Student: The target is a Nudix hydrolase domain-containing protein from Candidatus Falkowbacteria.

Its sequence: MKENLTKVAFVYLQKDNKVLLLQEGGQLALGLWCVPGGHVDEGESFEQAAIRETVEESGYQVSLEKIIYQSLISNTEYKGGPRDTKEVELVIFKGVIIGGELKIDDQALDLKWFTKEEATKLPLRWGLLKNLILNN

The starting minibinder: MTALERFSAMSAEERRRKVRRFLGDEREARRTLEAAGVSEDYIEAYLALLRFLAAELGISPEEREEIAERALRKVLAQ

Here is the predicted structure of the unmutated complex.
């Protein structure tokens, strides 16, 4: 039964061999770096959520090229809030910037472009992000 | 009032001094957050952030303080 399943959609953005990361302001993810994204709202597709969350969190309008990560992960691995569901369906898209300009959301601590070398030295929200960054 | 309200009522200079003390004294930061009723998990996350900021060579002292202050507001808003 998927009624308790949390669905989340994120976007990996790359420009000039740099990756866009935001520093989370949320409780258990506080201070950790991640790609833009968030919860899929009721009635929303993963794609719609990924695009919406990315413009909200980064200022960039994006189109989606492909899924580059999709898995069920534990809420512990996801680093969601204390009351999130047991499992999280995590989808990460590779995106292309088609408009907008860099603008930090007031929920985040920071928003920056990093080289891959810089990014892999950061305290990343999820272990899977290091491989994602290195393989894209 | 709440710890967040008291912190927000400080002048910008007072807030920066408080954050600067926390960056230099992890035990003081912990005691202050405990007194404010912040959960242990959130305290640990904030202290880890302070350690990261202290070690990060790619940010200015001013940027370090700004990030630590922004995070403190979120921690106190629990």
């Amino acid at each position: 039964m998927k009624e308790n399943l949390t669905k989340v959609a994120f976007v990996y953005l790359q420009k000039d061999n740099k990756v866009l990361l935001l520093q989370e302001g949320g409780q258990l993810a506080l201070g950790l770096w991640c790609v833009p994204g968030g919860h899929v709202d009721e009635g929303e597709s993963f794609e719609q959520a990924a695009i919406r969350e990315t413009v909200e969190e980064s200022g960039y309008q994006v189109s989606l090229e492909k899924i580059i990560y999709q898995s069920l992960i534990s809420n512990t691995e996801y680093k969601g809030g204390p009351r999130d569901t047991k499992e999280v369906e995590l989808v990460i898209f590779k995106g292309v910037i088609i408009g907008g300009e860099l603008k930090i959301d007031d929920q985040a601590l920071d928003l920056k472009w990093f080289t891959k070398e810089e990014a892999t030295k950061l305290p990343l929200r999820w272990g899977l992000l290091k491989n994602l960054i290195l393989n894209n | 009032m709440t710890a967040l309200e008291r912190f927000s009522a400080m002048s910008a200079e007072e807030r920066r001094r408080k954050v600067r003390r926390f960056l230099g004294d992890e035990r003081e930061a912990r005691r202050t957050l405990e007194a404010a009723g912040v959960s242990e998990d959130y305290i640990e996350a904030y202290l880890a952030l302070l350690r990261f900021l202290a070690a990060e060579l790619g940010i200015s002292p001013e940027e370090r303080e700004e990030i630590a202050e922004r995070a403190l507001r979120k921690v106190l808003a629990q």

All structures and outcomes here are computed predictions, unverified by measurement.

The first candidate mutates the binder's alanine 45 to arginine, where helix 4 touches target Leu30. I claim it is predicted to bind better than the start. Agree or disagree?

Tutor: Agree, and it becomes the current lead. Arg45 keeps that contact, hydrogen-bonds to the target's Leu30 backbone and reaches Leu32. Its long stem probably suits the leucines while its tip supplies the bond.

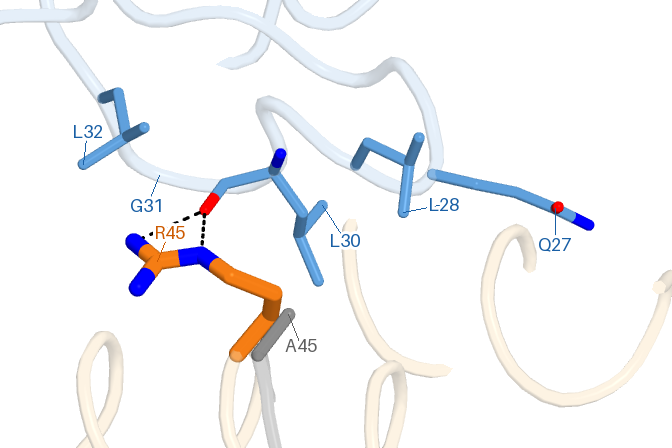
Alanine 45 to arginine, with the old side chain gray, the new one orange, and target residues including Leu30 and Leu32 blue. Each close-up shows one of several predicted models, with close polar atoms joined by dashes; some don't hold up in repeat predictions, and the text doesn't count them.

Student: What follows from combining arginine 45 to methionine, phenylalanine 52 to tyrosine and arginine 70 to phenylalanine? Phe52, on helix 4, meets target Trp33, Leu122 and Pro123. Arg70, on helix 5, touches target Leu109 and bonds to its backbone.

Tutor: Predicted binding becomes far weaker, with no reliable placement. Losing both arginines' backbone bonds could explain it, but no single mutation can be blamed.

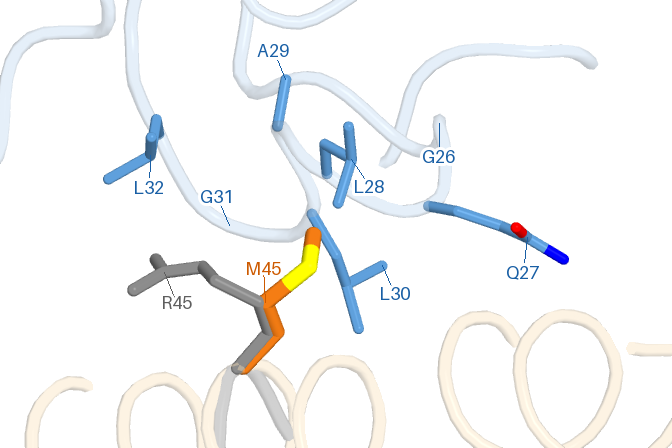
Arginine 45 to methionine, overlaid on the earlier pose near target Leu30 and Leu32.

Student: Lys74, on helix 5, rests against target Gly25, Gln107 and Leu109. If we mutate lysine 74 to glutamate, should we expect improvement?

Tutor: No, expect a steep decline. The binder's position becomes uncertain. A negative charge may be unwelcome near the target's Asp106.

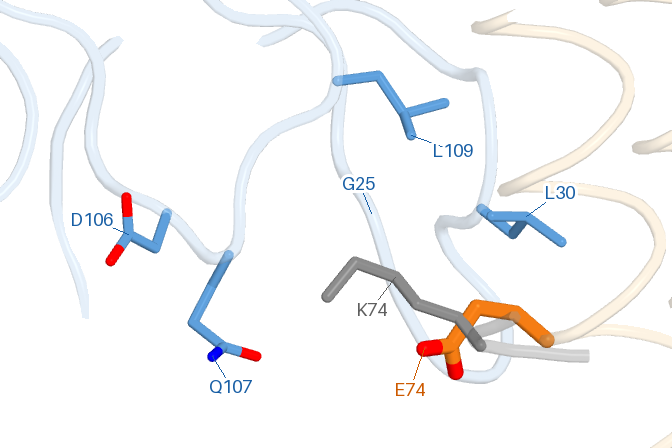
Lysine 74 to glutamate beside target Gly25, Asp106 and Gln107.

Student: Does mutating phenylalanine 52 to tryptophan, against target Trp33, Leu122 and Pro123, gain or lose predicted affinity?

Tutor: It gains a great deal of predicted affinity and becomes the current lead. Trp52 touches the same residues, so its larger ring presumably covers this hydrophobic patch more fully.

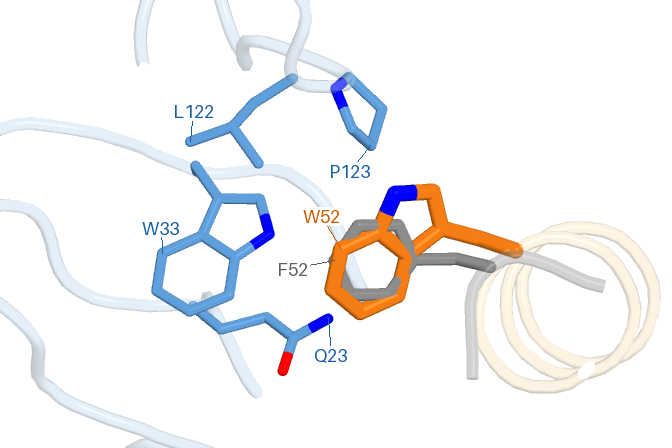
Phenylalanine 52 to tryptophan beside target Trp33, Leu122 and Pro123.

Student: Ala71, on helix 5, sits against target Leu109. Is mutating alanine 71 to lysine expected to make binding tighter?

Tutor: No, modelled binding is much weaker, and no convincing complex emerges. A long, charged side chain probably fits poorly so close to that leucine.

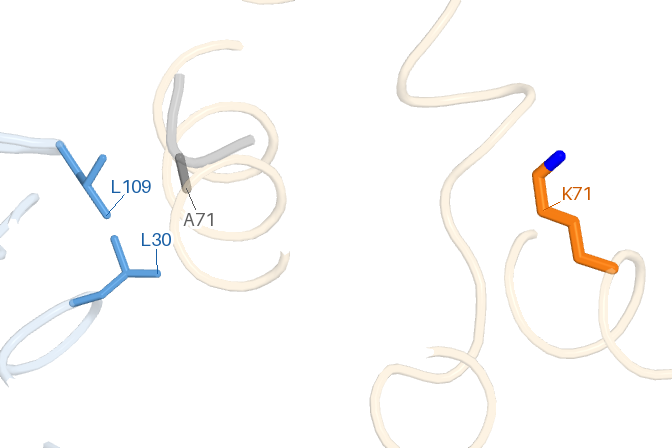
Alanine 71 to lysine, overlaid on the earlier pose near target Leu30 and Leu109.

Student: How is computed binding affected by arginine 45 to glutamine, tyrosine 46 to leucine and valine 75 to serine together? All three original residues touch target Leu30, though Val75, on helix 5, only grazes it.

Tutor: Very negatively, in the prediction, leaving no dependable contacts to inspect. Together, the mutations may dismantle the packing around that leucine.

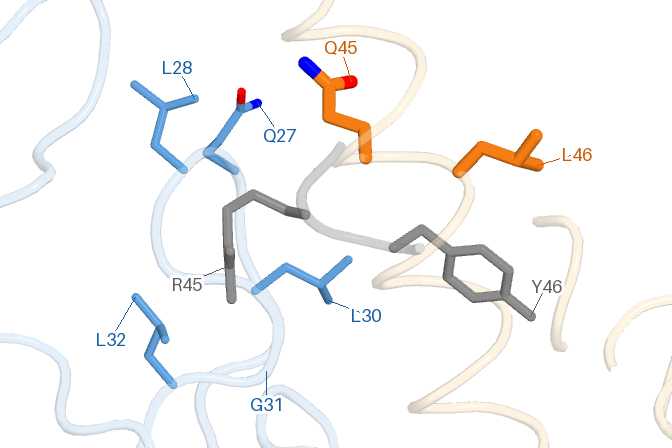
Arginine 45 to glutamine and tyrosine 46 to leucine, overlaid on the earlier pose around target Leu30.

Student: In the current lead, Lys74 touches target Gly25, Gln107 and Leu109 and bonds to the Asp106 backbone. I claim mutating lysine 74 to leucine improves predicted binding. Agree or disagree?

Tutor: Disagree; it is computed to be about equal, so the current lead stays. Leu74 keeps only target Gly25 and Gln107, and binder Ile67 loses target Asp110. However, binder Tyr42 gains a bond to the target's Gly25 backbone, and binder Leu49 meets target Leu109. These changes may cancel out.

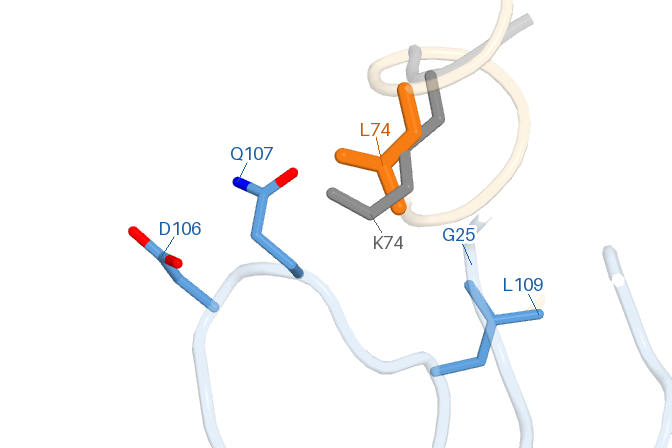
Lysine 74 to leucine beside target Gly25, Asp106, Gln107 and Leu109.

Student: What consequence do tyrosine 42 to methionine, arginine 45 to lysine and lysine 74 to leucine have together? Tyr42, on helix 4, touches target Gln27 and Leu30 and bonds to the Gln27 backbone. Arg45 spans target Leu28, Leu30 and Leu32.

Tutor: Predicted binding becomes weaker. On the target, Met42 retains only Gln27, Lys45 only Leu28 and Leu30, and Leu74 only Gly25 and Gln107. Binder Asp41 and Ile67 also lose target Leu28 and Leu109, respectively. Since Leu74 alone is neutral, lost packing and backbone bonds at 42 and 45 are the likelier cause.

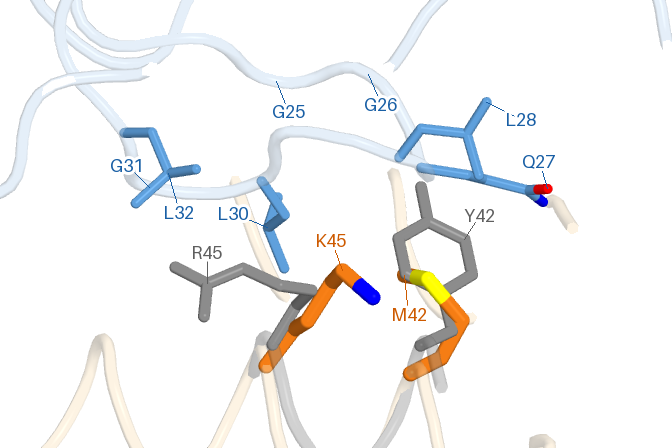
Arginine 45 to lysine and tyrosine 42 to methionine beside target Gln27, Leu28 and Leu30.

Student: If we mutate arginine 45 to histidine, beside those three target leucines, should we expect improvement?

Tutor: No, expect a large decline, without a well-defined complex. Histidine probably lacks the reach to span them while bonding to the backbone.

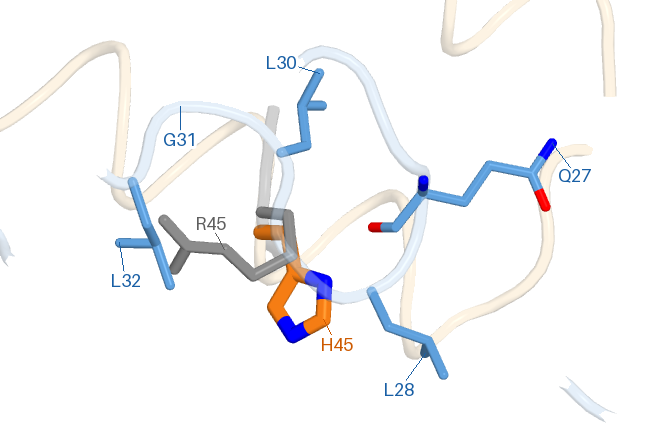
Arginine 45 to histidine beside target Leu28, Leu30 and Leu32.

Student: Asp41, on helix 4, touches target Leu28. Does mutating aspartate 41 to tyrosine gain or lose modelled affinity?

Tutor: It loses much predicted affinity. Tyr41 keeps the contact and bonds to that leucine's backbone, and binder Gln78 bonds to target Gln27. Binder Arg45 does lose target Leu28, but the contacts don't explain so large a drop.

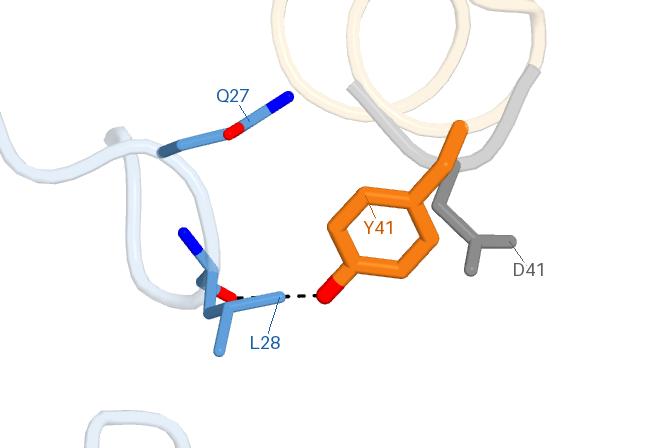
Aspartate 41 to tyrosine beside target Gln27 and Leu28.

Student: Is a candidate with lysine 18 to leucine, glutamate 63 to lysine and lysine 74 to leucine predicted to bind more tightly? Lys18, on helix 2, has no lasting target contact. Glu63, on helix 5, forms a salt bridge with target Lys112, and Lys74 still bonds to the target's Asp106 backbone.

Tutor: Yes, it is predicted to bind more tightly and becomes the current lead. Lys63 pairs with target Asp110, Leu74 touches target Gly25 and Gln107, and Leu18 still has no steady partner. Binder Arg70 shifts its backbone bond from target Leu109 to Ala108. The new charge pairing plausibly helps, but its contribution isn't isolated.

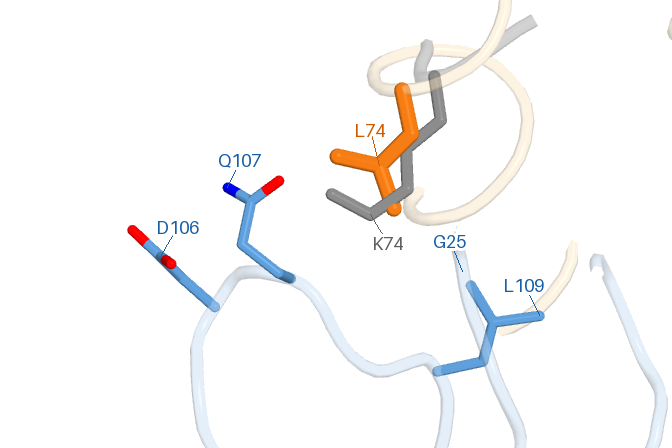
Lysine 74 to leucine near target Gly25 and Gln107.

Student: How is predicted binding affected by arginine 45 to tyrosine, lysine 63 to tyrosine and isoleucine 67 to tyrosine? Arg45 spans the target's leucines, Lys63 makes that salt bridge, and Ile67, on helix 5, touches target Leu109 and Asp110.

Tutor: Very negatively, according to the model, which cannot settle on a placement. The rings may crowd the interface while sacrificing the salt bridge and arginine's backbone bond.

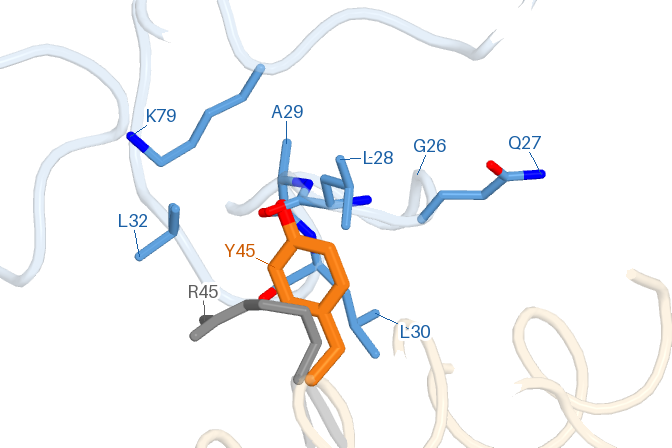
Arginine 45 to tyrosine, overlaid on the earlier pose near target Leu28, Leu30 and Leu32.

Student: I claim mutating alanine 71 to leucine, against target Leu109, improves predicted binding. Agree or disagree?

Tutor: Disagree; it is predicted to bind far worse, with no trustworthy arrangement. Both lysine and leucine fare badly here, suggesting that space is the constraint.

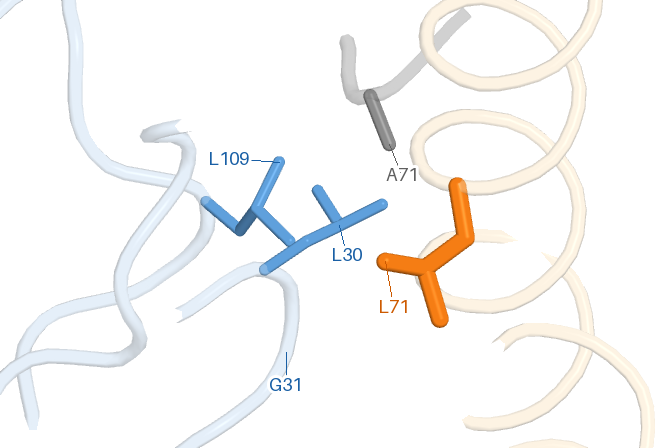
Alanine 71 to leucine beside target Leu30, Gly31 and Leu109.

Student: Leu74 touches target Gly25 and Gln107. What consequence does reverting leucine 74 to lysine have?

Tutor: Computed binding becomes weaker, although lysine regains target Leu109 and the Asp106 backbone bond. The contacts don't explain this. Since the two residues are about equal earlier, the preference may depend on the mutations at binder positions 18 and 63.

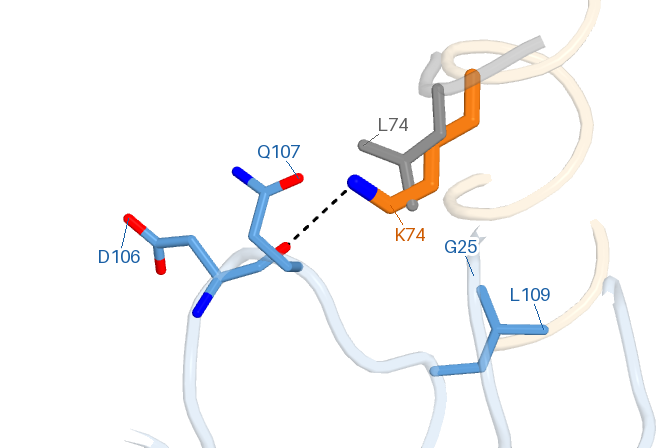
Leucine 74 to lysine beside target Gly25, Asp106, Gln107 and Leu109.

Student: Should we expect improvement from tyrosine 42 to arginine, tyrosine 46 to methionine and leucine 49 to isoleucine, all on helix 4? Both tyrosines touch target Leu30, Tyr42 also engages target Gly25 and Gln27, and Leu49 meets target Leu109.

Tutor: No, expect a sharp decline, with the binding geometry unresolved. Removing both rings may leave target Leu30 poorly covered, though isoleucine's different branching could also matter.

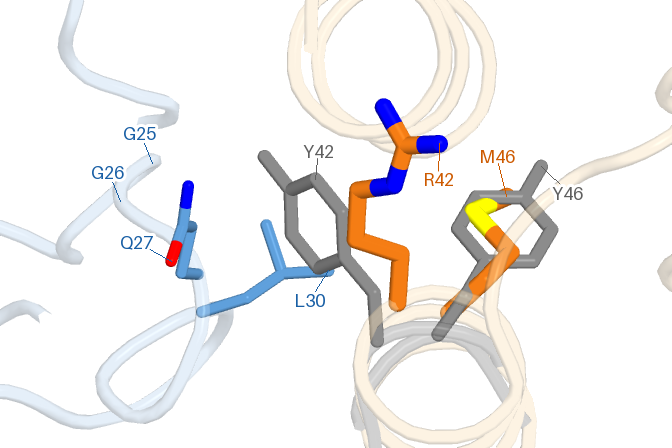
Tyrosine 42 to arginine and tyrosine 46 to methionine, overlaid on the earlier pose near target Gln27 and Leu30.

Student: Arg70 now bonds to the target backbone at Asp105 and Ala108. Does mutating arginine 70 to methionine gain or lose computed affinity?

Tutor: It loses predicted affinity. Met70 lies against target Leu109, but that nonpolar contact apparently cannot replace the hydrogen bonds.

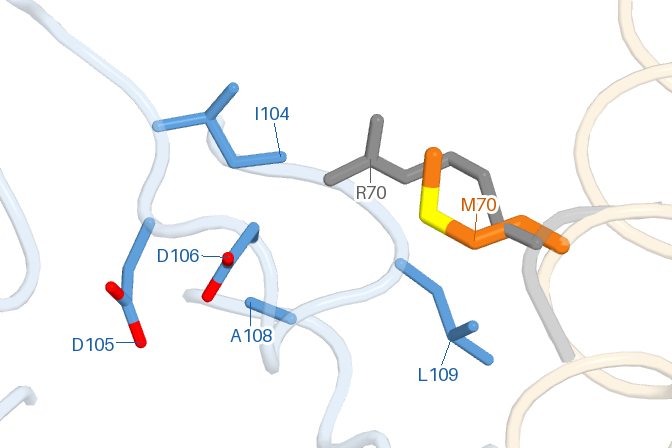
Arginine 70 to methionine beside target Asp105, Ala108 and Leu109.

Student: Trp52 now rests on target Trp33 and Pro123. Is mutating tryptophan 52 to arginine expected to tighten binding?

Tutor: No, modelled binding is far weaker. Arg52 keeps target Pro123 and bonds to the Gly31 backbone, but loses Trp33. Binder Arg45 loses target Leu32 and its Leu30 bond, while binder Asp41 loses target Leu28. The patch seems to need a broad ring, which may also steady the rest of helix 4 against the target.

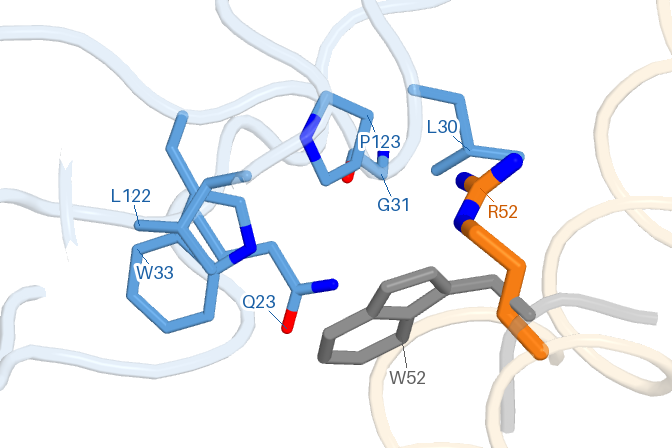
Tryptophan 52 to arginine beside target Gly31, Trp33 and Pro123.

Student: How is modelled binding affected by arginine 45 to phenylalanine, tryptophan 52 to tyrosine and leucine 74 to asparagine? On the target, the original residues touch the three leucines, Trp33 and Pro123, and Gly25 and Gln107, respectively.

Tutor: Very negatively, with no credible complex predicted. Phenylalanine cannot supply arginine's hydrogen bond, and the other replacements offer less nonpolar surface, but their effects can't be separated.

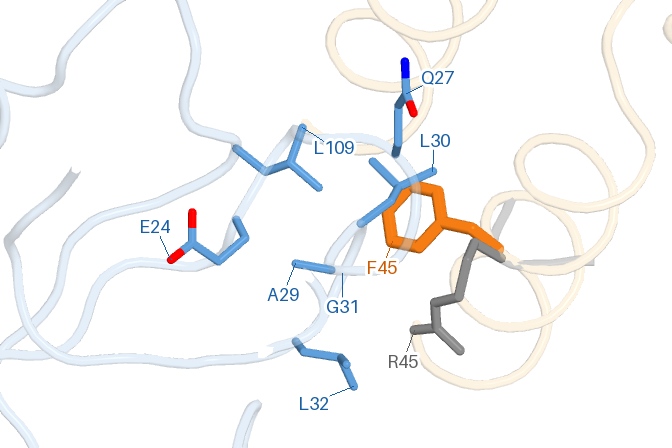
Arginine 45 to phenylalanine, overlaid on the earlier pose near target Leu30 and Leu32.

Student: Which candidate comes out best overall?

Tutor: The one carrying lysine 18 to leucine, alanine 45 to arginine, phenylalanine 52 to tryptophan, glutamate 63 to lysine and lysine 74 to leucine. It is predicted to bind far better than the start, with a confidently modelled interface.

Its sequence: MTALERFSAMSAEERRRLVRRFLGDEREARRTLEAAGVSEDYIERYLALLRWLAAELGISPEKREEIAERALRLVLAQ

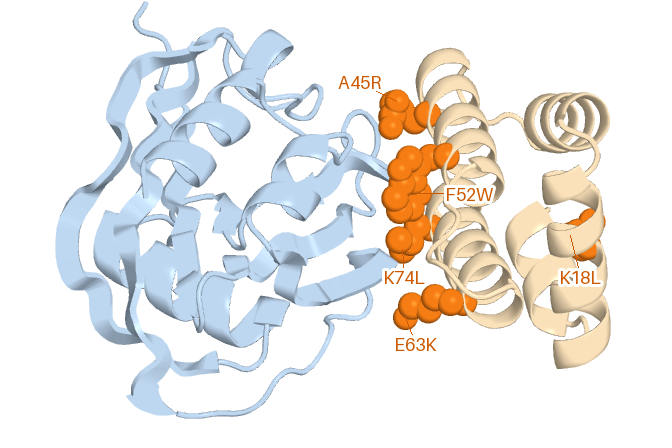
The final complex, with the target pale blue, the binder pale orange and side chains that differ from the start as orange spheres.

Student: What does this target want from a binder?

Tutor: On binder helix 4, the predictions favor tryptophan at 52, against target Trp33 and Pro123, and arginine at 45, spanning target Leu28, Leu30 and Leu32 while bonding to the backbone. Aspartate is preferred to tyrosine at 41. Binder Tyr42, Tyr46 and Leu49 supply further packing, though they are only mutated in groups.

On helix 5, they favor a small alanine at 71 against target Leu109, and arginine at 70 for backbone hydrogen bonds. The best candidate also has Ile67 and Lys63 meeting target Asp110, though neither is tested alone, and Leu74, whose advantage depends on context.

They argue against bulk at 71, negative charge at 74, and giving up Arg45 or Trp52. Extra hydrogen bonds alone do not ensure better predicted binding.